A strand at the edge of a β-sheet poses a particular chemical problem: its backbone offers hydrogen bonds to almost any partner, so a binder must earn its specificity through side chains that suit the neighbouring hydrophobic and charged groups. The target here was the preprotein translocase subunit SecB from Bacillaceae, and the binder was a 67-residue miniprotein. All structures and binding changes described here were predicted by a computational model, and none was observed in an experiment.

Target sequence: MSDIKSVLKFNDFLVEETIFKRNYVEAGDFDLEFDFNASAMLSETEDKAKLELTCILFDEDFNDGKAPFYMKTTIVGHFECENVSIQEFEFNAMAILLPYIRAFITSFTSQSGIPPVILPPINVFNYFKRENNNQN

Starting binder: EEERPILTFNLRIRIDEDNDIIIVIVIIRRTDSNGESIEAEREREFPPDVDDDEIAELIEEVLELVQ

This is the structural model for those sequences.
């Protein structure tokens, strides 16, 4: 008999792409600008899924010379799933992967001669994990 | 090999310390098995001390629009 319970298993992730570009600008304070994108994809047999997670820093301000750097990082996480709703997958997978891309960006920026970047409101995704579960 | 998109989520945050605000934009697109999509977006300004659950409420509003 097949399971009636939803199953989402995290297998691994990899960094697919990182792009870093510098402007040579005078020292100063720059307001943080970031764009966070998550794209969930499901296999034909619906037993495997992946989440592509991309974070872009200073996408607009870099080209205008208003930011000291541009950074784009894409990671891809691989999951096995069974009877998983779209809502359960998307926010659970984001909650699993977000710490990894956050740590990568912080580490990369801290080693690149710029102040470390801390992604704001990281905890917000934890609230959505609980809303997708049935409660007795 | 073949994969289909089921959800795209975009969260954009811009911190504007000079004006003492945080600008948050949420865009969500849900794609069904036929490849048809529903997309919605919202933009909201918050004070810099905004609670995470206020941002989560914005995300939930957009999720409801693509249900």
């Amino acid at each position: 008999m097949s399971d009636i319970k939803s199953v989402l298993k995290f297998n691994d992730f990899l960094v697919e792409e990182t792009i870093f570009k510098r402007n040579y600008v005078e020292a100063g304070d720059f307001d943080l600008e970031f764009d966070f994108n998550a794209s969930a994809m499901l296999s034909e047999t619906e037993d495997k899924a992946k989440l592509e997670l991309t974070c872009i820093l200073f996408d607009e301000d870099f080209n205008d010379g208003k930011a000291p750097f541009y950074m784009k990082t894409t990671i891809v996480g691989h999951f096995e799933c069974e009877n998983v709703s779209i809502q359960e997958f998307e926010f659970n997978a984001m909650a699993i992967l977000l710490p990894y891309i956050r740590a990568f960006i912080t580490s990369f920026t801290s080693q690149s001669g710029i102040p470390p970047v801390i992604l704001p409101p990281i905890n917000v995704f934890n609230y959505f994990k609980r809303e997708n579960n049935n409660q007795n | 090999e073949e994969e289909r998109p089921i959800l795209t989520f975009n969260l954009r945050i811009r911190i504007d310390e000079d004006n003492d605000i945080i600008i948050v934009i949420v865009i969500i697109r849900r794609t069904d098995s036929n490849g048809e999509s529903i997309e919605a977006e919202r933009e909201r300004e918050f004070p810099p001390d905004v609670d995470d659950d206020e941002i989560a409420e914005l995300i939930e509003e957009v999720l409801e629009l693509v249900q």

The binder's first strand paired with SecB from Leu32 to Leu42, while its helix lay against SecB Phe91, Val124, Tyr127 and Phe128. Each design was built on the current lead, initially the starting binder, and compared with it. Mutated residues always belong to the binder, and the partners they touch belong to SecB.

The first design had glutamine in place of Glu3, methionine in place of Leu7 and asparagine in place of Arg14. Glu3 had formed a salt bridge with Lys50, Leu7 had rested on Glu90, and Arg14 had only grazed the target. Predicted binding was essentially unchanged, so the starting binder stayed. Gln3 gave up the salt bridge but lay against Leu42, Ser43 and Lys50, and Met7 added Ile86. Gains and losses may have cancelled.

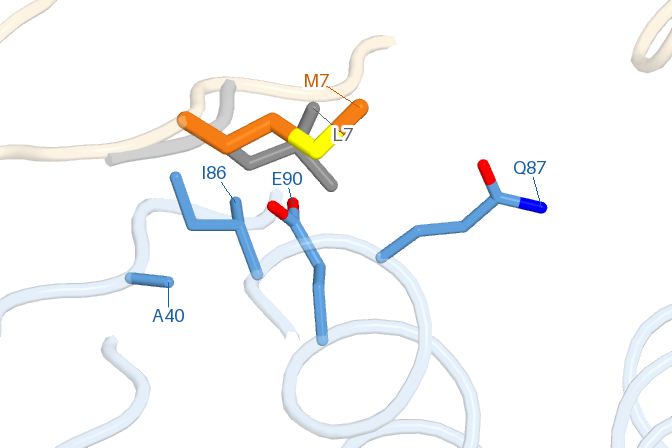
Methionine in place of Leu7 is shown near Ala40, Ile86, Gln87 and Glu90, with the old side chain gray, the new one orange and SecB residues blue. Only one of the repeated predictions is pictured each time, with dashes for its possible hydrogen bonds; only those that persist from model to model count as bonds in the text.

Next came phenylalanine in place of both Leu11 and Asp53, with leucine in place of Ile59. Leu11 had touched Phe36, Asp53 had skimmed Tyr127, and Ile59 had sat against Phe91, Val124 and Phe128. Predicted binding was much weaker. Phe11 reached Ile122 and Phe53 met Tyr127, but Leu59 traded Phe91 and Val124 for Phe125. The added bulk may have disturbed the fit.

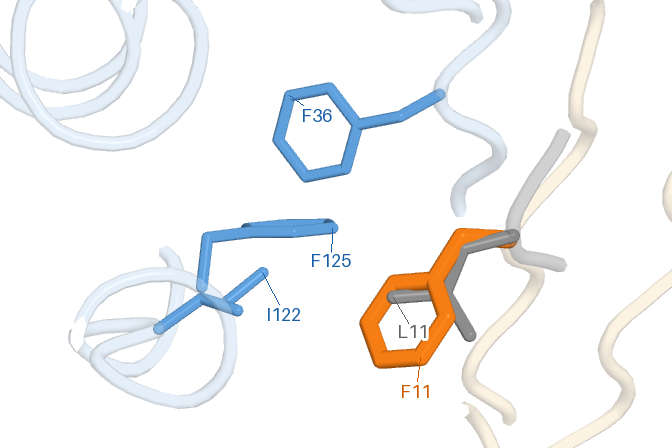
Phenylalanine in place of Leu11 appears with SecB Phe36, Ile122 and Phe125.

The third design carried only histidine in place of Leu7, the residue lying on Glu90. This mutation was expected to reduce affinity. His7 kept the backbone bond to Ala40 but moved to Ile86, and binder Ile6 lost its own bond to Ala40. A rigid, polar ring probably fitted less well than a flexible aliphatic chain.

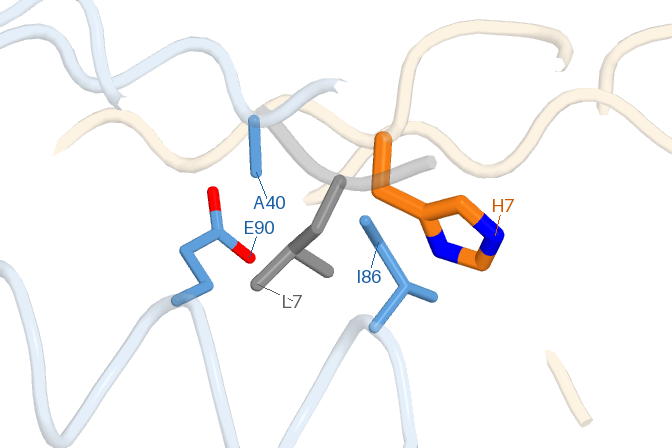
Histidine in place of Leu7 is drawn beside SecB Ala40, Ile86 and Glu90.

Tyrosine in place of Leu7 was then combined with glutamine in place of Glu2 and leucine in place of Ile15. Besides Leu7's contact with Glu90, Glu2 had lain near the like-charged Glu44, and Ile15 had paired with the Leu32 backbone. Predicted binding was sharply reduced, and the model could not place the binder reliably. A ring at position 7 was again suspect, though no contacts were available to confirm it.

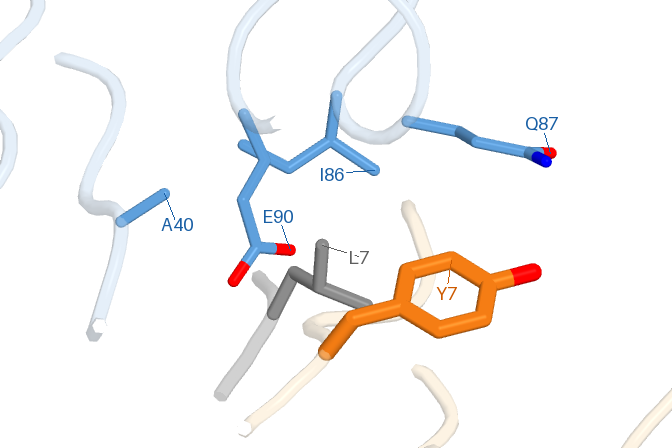
Tyrosine in place of Leu7 is shown with SecB Ala40, Ile86, Gln87 and Glu90.

Design five had tryptophan in place of Ile6, serine in place of Asn10 and valine in place of Asp52. Ile6 had nestled among Ala40, Leu42 and Ile86, Asn10 had hydrogen-bonded to Phe36 and Asn37, and Asp52 had touched Asn123. Predicted binding was weaker. Val52 added Val124, but Ser10 kept only Asn37, and Trp6 kept only Ile86, losing its backbone bond. The indole may have been too large to let the strands close.

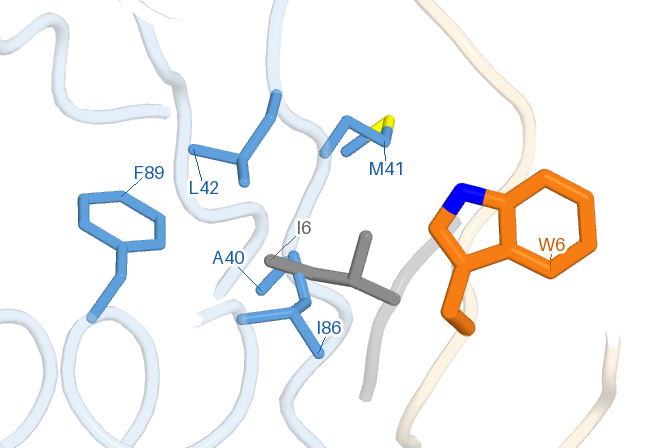
Tryptophan in place of Ile6 is seen among SecB Ala40, Met41, Leu42, Ile86 and Phe89.

Another design put tryptophan in place of Arg4, asparagine in place of Ile15 and histidine in place of Gln67. Arg4 had bonded to the Leu42 backbone and formed a salt bridge with Glu46, Ile15 had paired with Leu32, and Gln67 had brushed Gln87. The model predicted reduced binding. Trp4 and His67 found no stable partner, and Asn15 left Leu32 for Asp31, suggesting that the strand frayed at both ends.

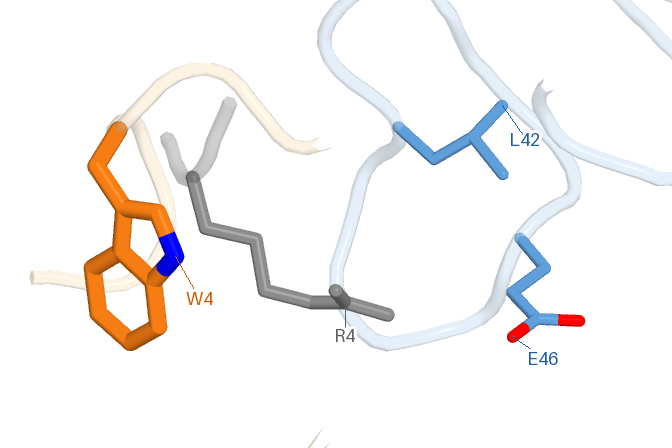
Tryptophan in place of Arg4 is pictured with SecB Leu42 and Glu46.

The seventh design had phenylalanine in place of Ile13, which had paired with and leaned on Phe34. Predicted binding was stronger, and this became the current lead. Phe13 kept those contacts and extended to Ile122. The larger ring probably filled hydrophobic space between the target's strand and loop, outweighing contacts lost around binder Arg4 and Ile6.

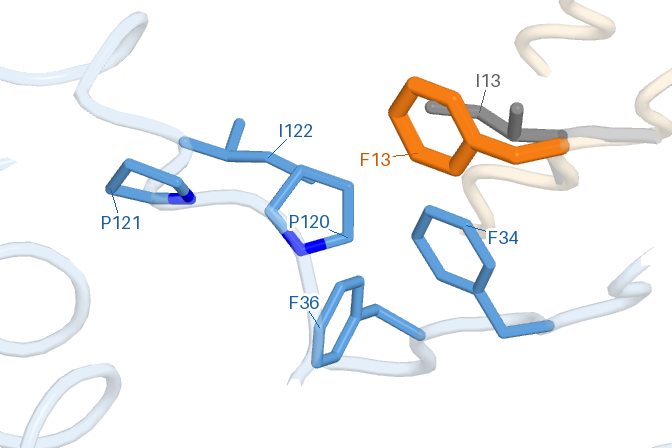
Phenylalanine in place of Ile13 is shown by SecB Phe34, Phe36, Pro120, Pro121 and Ile122.

Onto that lead went leucine in place of Phe9 and tyrosine in place of both Ile15 and Glu17. Phe9 had touched Glu90, Phe91 and Phe125, Ile15 had lain on Leu32, and Glu17 had sat against the like-charged Asp31. Predicted binding was improved, and all three mutations were carried forward. Leu9 retained Phe125 and made a backbone-mediated hydrogen bond with Glu90, while the tyrosines preserved the contacts with Leu32 and Asp31. Relief of charge repulsion plausibly helped, although no mutation was tested alone.

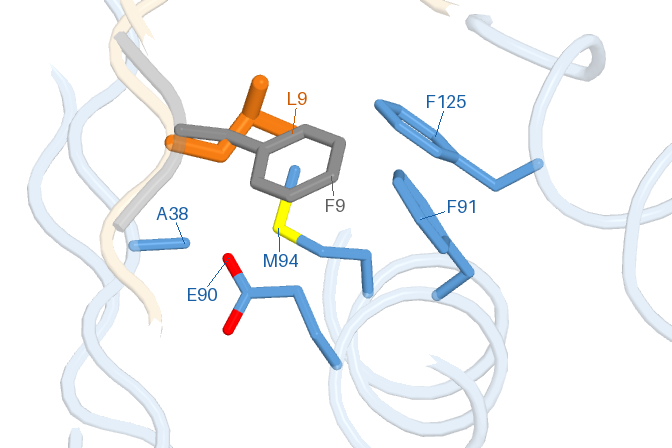
Leucine in place of Phe9 appears with SecB Ala38, Glu90, Phe91, Met94 and Phe125.

Design nine had glutamate in place of Asp53, which had scarcely reached Tyr127. Predicted binding was about the same, and the lead stood. The longer chain did rest on Tyr127, but this contact apparently added little.

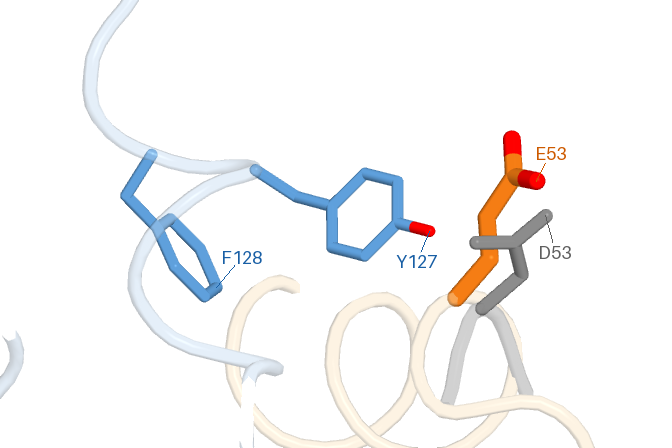
Glutamate in place of Asp53 is drawn near SecB Tyr127 and Phe128.

Asparagine was then tried in place of Glu2, which had no lasting contact in the current lead. The mutation was expected to leave affinity much as it was, and was not kept. Asn2 also found no partner, which probably explained the indifference.

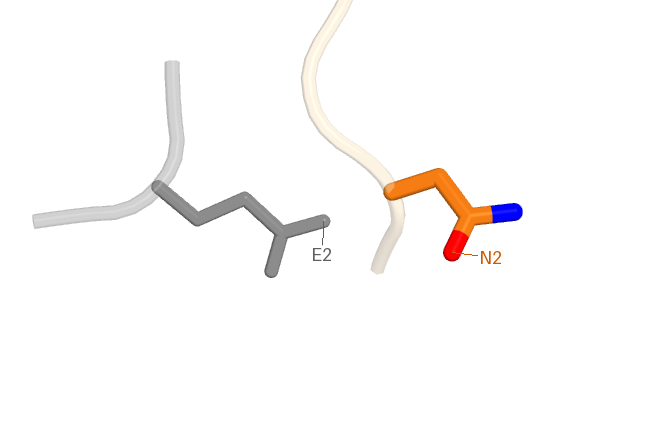
Asparagine in place of Glu2 is shown with the old binder overlaid on the new pose and no SecB residue close enough to draw.

The eleventh design had isoleucine in place of Leu9, methionine in place of Leu11 and alanine in place of Leu63. The strand leucines had both touched Phe125, and Leu63 had met Gln87 and Phe91. Predicted binding was unchanged, leaving the lead in place. Met11 held Phe125, Ile9 kept only its backbone pairing, and Ala63 hardly reached the target. New backbone bonds from binder Glu2 and Arg4 may have compensated.

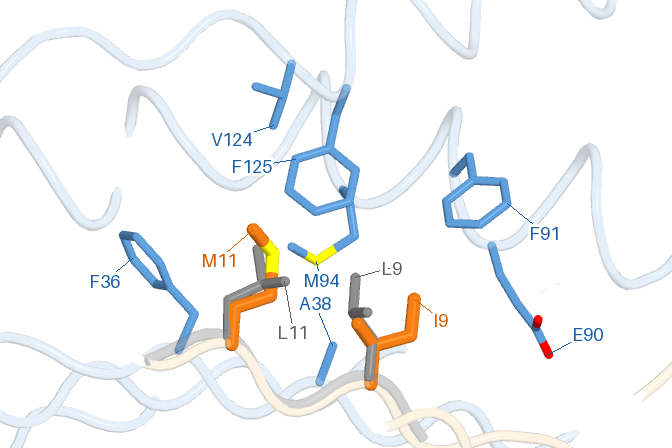
Isoleucine in place of Leu9 and methionine in place of Leu11 are seen with SecB Phe36, Ala38, Glu90, Phe91, Met94, Val124 and Phe125.

A single mutation followed, lysine in place of Leu9, the neighbour of Phe125 and Glu90. Predicted binding was reduced. Lys9 formed a salt bridge with Glu90, but both it and binder Leu11 lost Phe125. The ion pair seemingly could not repay the cost of putting a charge in hydrophobic surroundings.

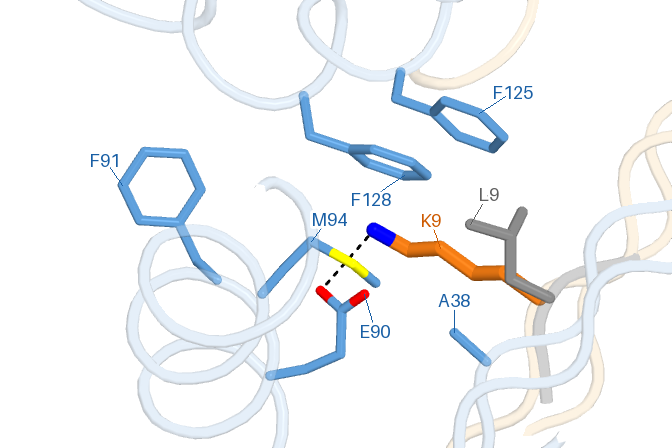
Lysine in place of Leu9 is shown among SecB Ala38, Glu90, Phe91, Met94, Phe125 and Phe128.

Design thirteen combined serine in place of Leu9, asparagine in place of Phe13 and lysine in place of Asp52. Leu9 had touched Phe125, Phe13 had spanned Phe34 and Ile122, and Asp52 had rested on Asn123 and Val124. The set was expected to reduce affinity greatly. Ser9 hydrogen-bonded to Glu90, Asn13 bonded to Phe34 and Tyr127, and Lys52 moved to Asn126. These polar contacts were probably poor substitutes for the lost packing on Phe125, Ile122 and Val124.

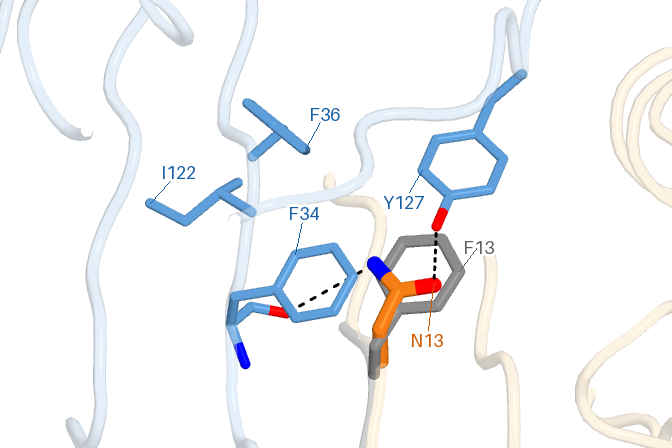
Asparagine in place of Phe13 is pictured with SecB Phe34, Phe36, Ile122 and Tyr127.

Then came alanine in place of Asn10, methionine in place of Phe13 and glutamine in place of Arg14. Asn10 had bonded to the Phe36 backbone, Phe13 had touched Phe34 and Ile122, and Arg14 by now formed salt bridges with SecB Glu33, Asp35 and Glu60. Predicted binding was weaker. Met13 kept the ring's partners, whereas Ala10 and Gln14 made only glancing contact. The lost polar interactions may have mattered, as may the lost ring.

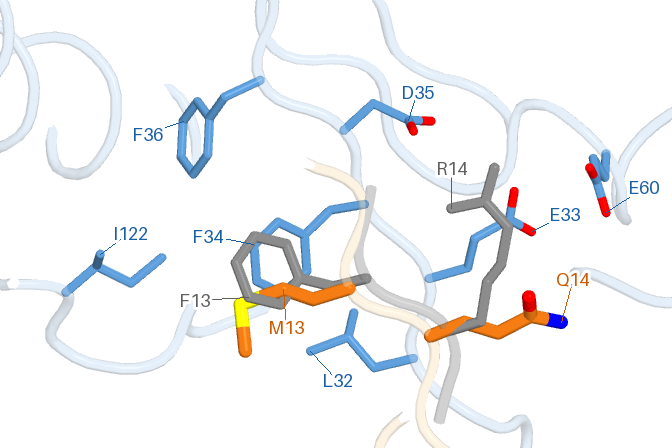
Methionine in place of Phe13 and glutamine in place of Arg14 appear with SecB Leu32 through Phe36, Glu60 and Ile122.

The fifteenth design had glutamate in place of Arg4, tyrosine in place of Pro5 and lysine in place of Ile59. Arg4 had engaged Leu42, Ser43 and Glu46, Pro5 had been marginal, and Ile59 had lain on Phe91 and Val124. A reduction in binding was predicted. Tyr5 gained a backbone bond to Leu42, but Glu4 lost the salt bridge and Lys59 turned to Tyr127. Both new charges seemed ill suited, one near an acid and the other at a hydrophobic patch.

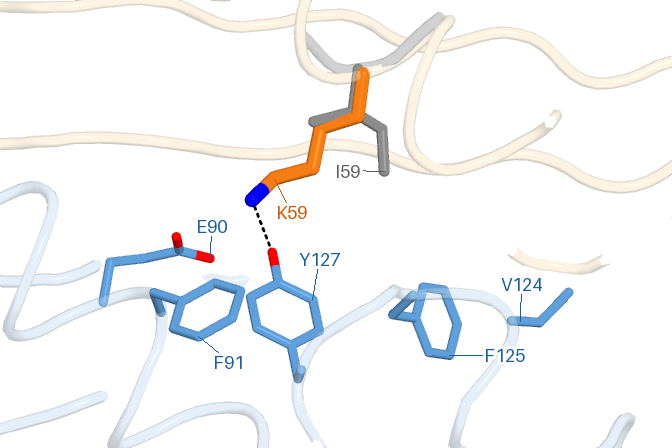
Lysine in place of Ile59 is drawn with SecB Glu90, Phe91, Val124, Phe125 and Tyr127.

Serine in place of both Asn10 and Asp52 was next paired with arginine in place of Leu11. The old residues had contacted, respectively, Phe36, the Asn123–Val124 segment, and Phe36 with Phe125. Predicted binding was far weaker. The binder shifted: Arg11 paired with Ala38 instead of Phe36 and reached Glu90, Ser10 moved to Ser39, and Ser52 to Tyr127. The strand had slipped out of register, perhaps to accommodate the arginine's charge.

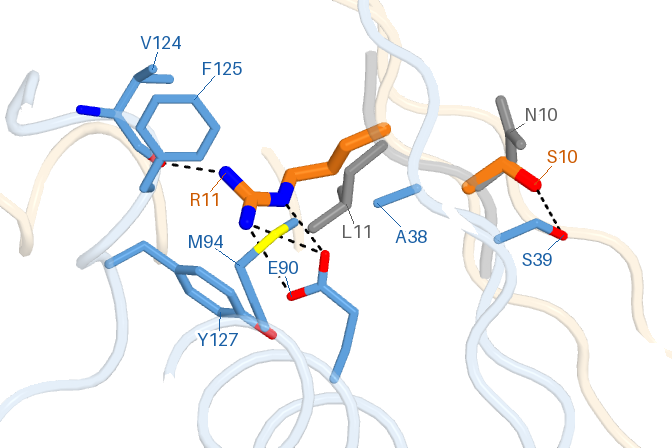
Arginine in place of Leu11 and serine in place of Asn10 are shown near SecB Ala38, Ser39, Glu90 and Tyr127, with the old binder overlaid on the new pose.

Design seventeen had leucine in place of Arg14, tryptophan in place of Tyr15 and phenylalanine in place of Leu63. Arg14 had bridged the acidic cluster, Tyr15 had paired with Leu32, and Leu63 had touched Gln87 and Phe91. These mutations were expected to reduce affinity. Leu14 lay on Glu33 without salt bridges, Trp15 lost the backbone pairing, and Phe63 lost Phe91. Any of these losses could have contributed.

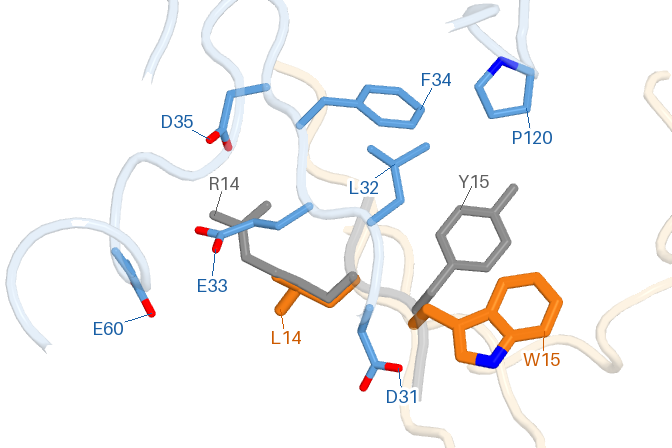
Leucine in place of Arg14 and tryptophan in place of Tyr15 are seen with SecB Asp31 through Asp35, Glu60 and Pro120.

The eighteenth design put asparagine in place of Thr8, glutamine in place of Asn10 and alanine in place of Pro48. Thr8 had hydrogen-bonded to Ser39 and Asn10 to the Phe36 backbone, while Pro48 had made no regular contact. The combination was expected to enhance affinity and became the current lead. Asn8 bonded to Asn37, Ser39 and the Ala38 backbone, Gln10 lay on Asn37, and Ala48 stayed clear. An amide can both donate and accept hydrogen bonds, which likely suited this polar face, though the credit could not be divided.

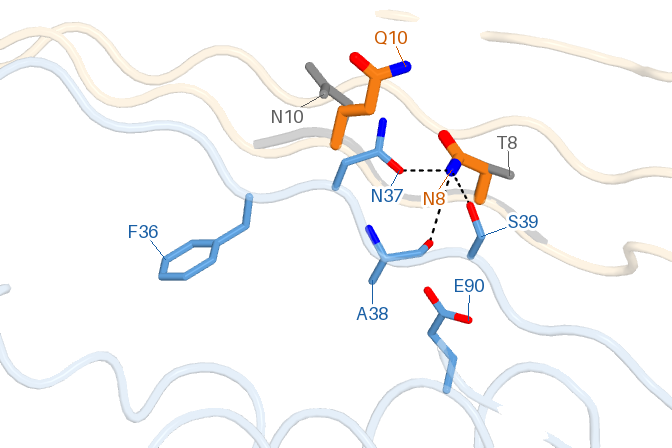
Asparagine in place of Thr8 and glutamine in place of Asn10 appear beside SecB Phe36 through Ser39 and Glu90.

Design nineteen had asparagine in place of Arg14, isoleucine in place of Asp52 and tyrosine in place of Ile59. Arg14 had held the acidic cluster, Asp52 had bonded to the Asn123 backbone and touched Val124, and Ile59 had met Phe91 and Phe128. Predicted binding was greatly reduced. Ile52 gained Phe91, Ile122 and Tyr127, but the binder shifted, Tyr59 lost Phe128, and Asn14 made no salt bridges. The reshaped helix face may have pulled the binder out of position.

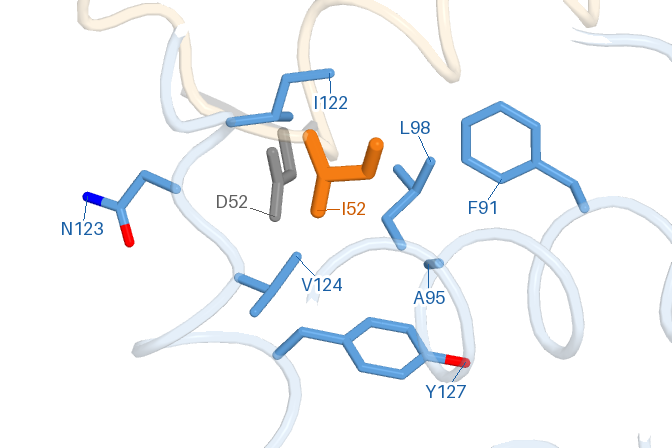
Isoleucine in place of Asp52 is shown near SecB Phe91, Ile122, Asn123, Val124 and Tyr127, with the old binder overlaid on the new pose.

The best design overall was the eighteenth, carrying Asn8, Leu9, Gln10, Phe13, Tyr15, Tyr17 and Ala48. Its interface was modelled with confidence, and its predicted binding was much stronger than that of the starting binder.

Final binder: EEERPILNLQLRFRYDYDNDIIIVIVIIRRTDSNGESIEAEREREFPADVDDDEIAELIEEVLELVQ

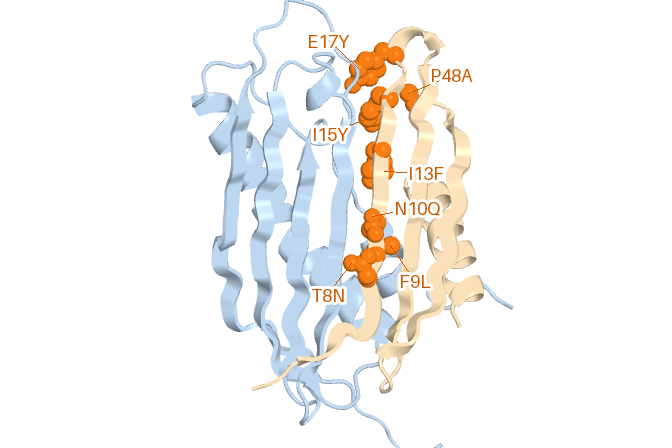
The final complex is shown with SecB pale blue, the binder pale orange and the side chains that differ from the start as orange spheres.

The predictions favored a binder strand paired in register with SecB from Leu32 to Leu42. Its hydrophobic positions were best served by phenylalanine at 13, against SecB Phe34 and Phe36, and by moderately sized nonpolar chains at 6, 7, 9 and 11. Phenylalanine at 13 was the only gain isolated by a single mutation. The favored combinations also had amides at 8 and 10 near SecB Asn37 and tyrosines at 15 and 17, and they retained arginines at 4 and 14 opposite acidic residues. On the helix, they kept Asp52 by SecB Asn123 and Ile59 against SecB Phe91 and Phe128, although these were only ever changed alongside other positions. The predictions argued against rings at 7, tryptophan at 4, 6 or 15, and positive charges at 9, 11 or 59, even where a new salt bridge could form.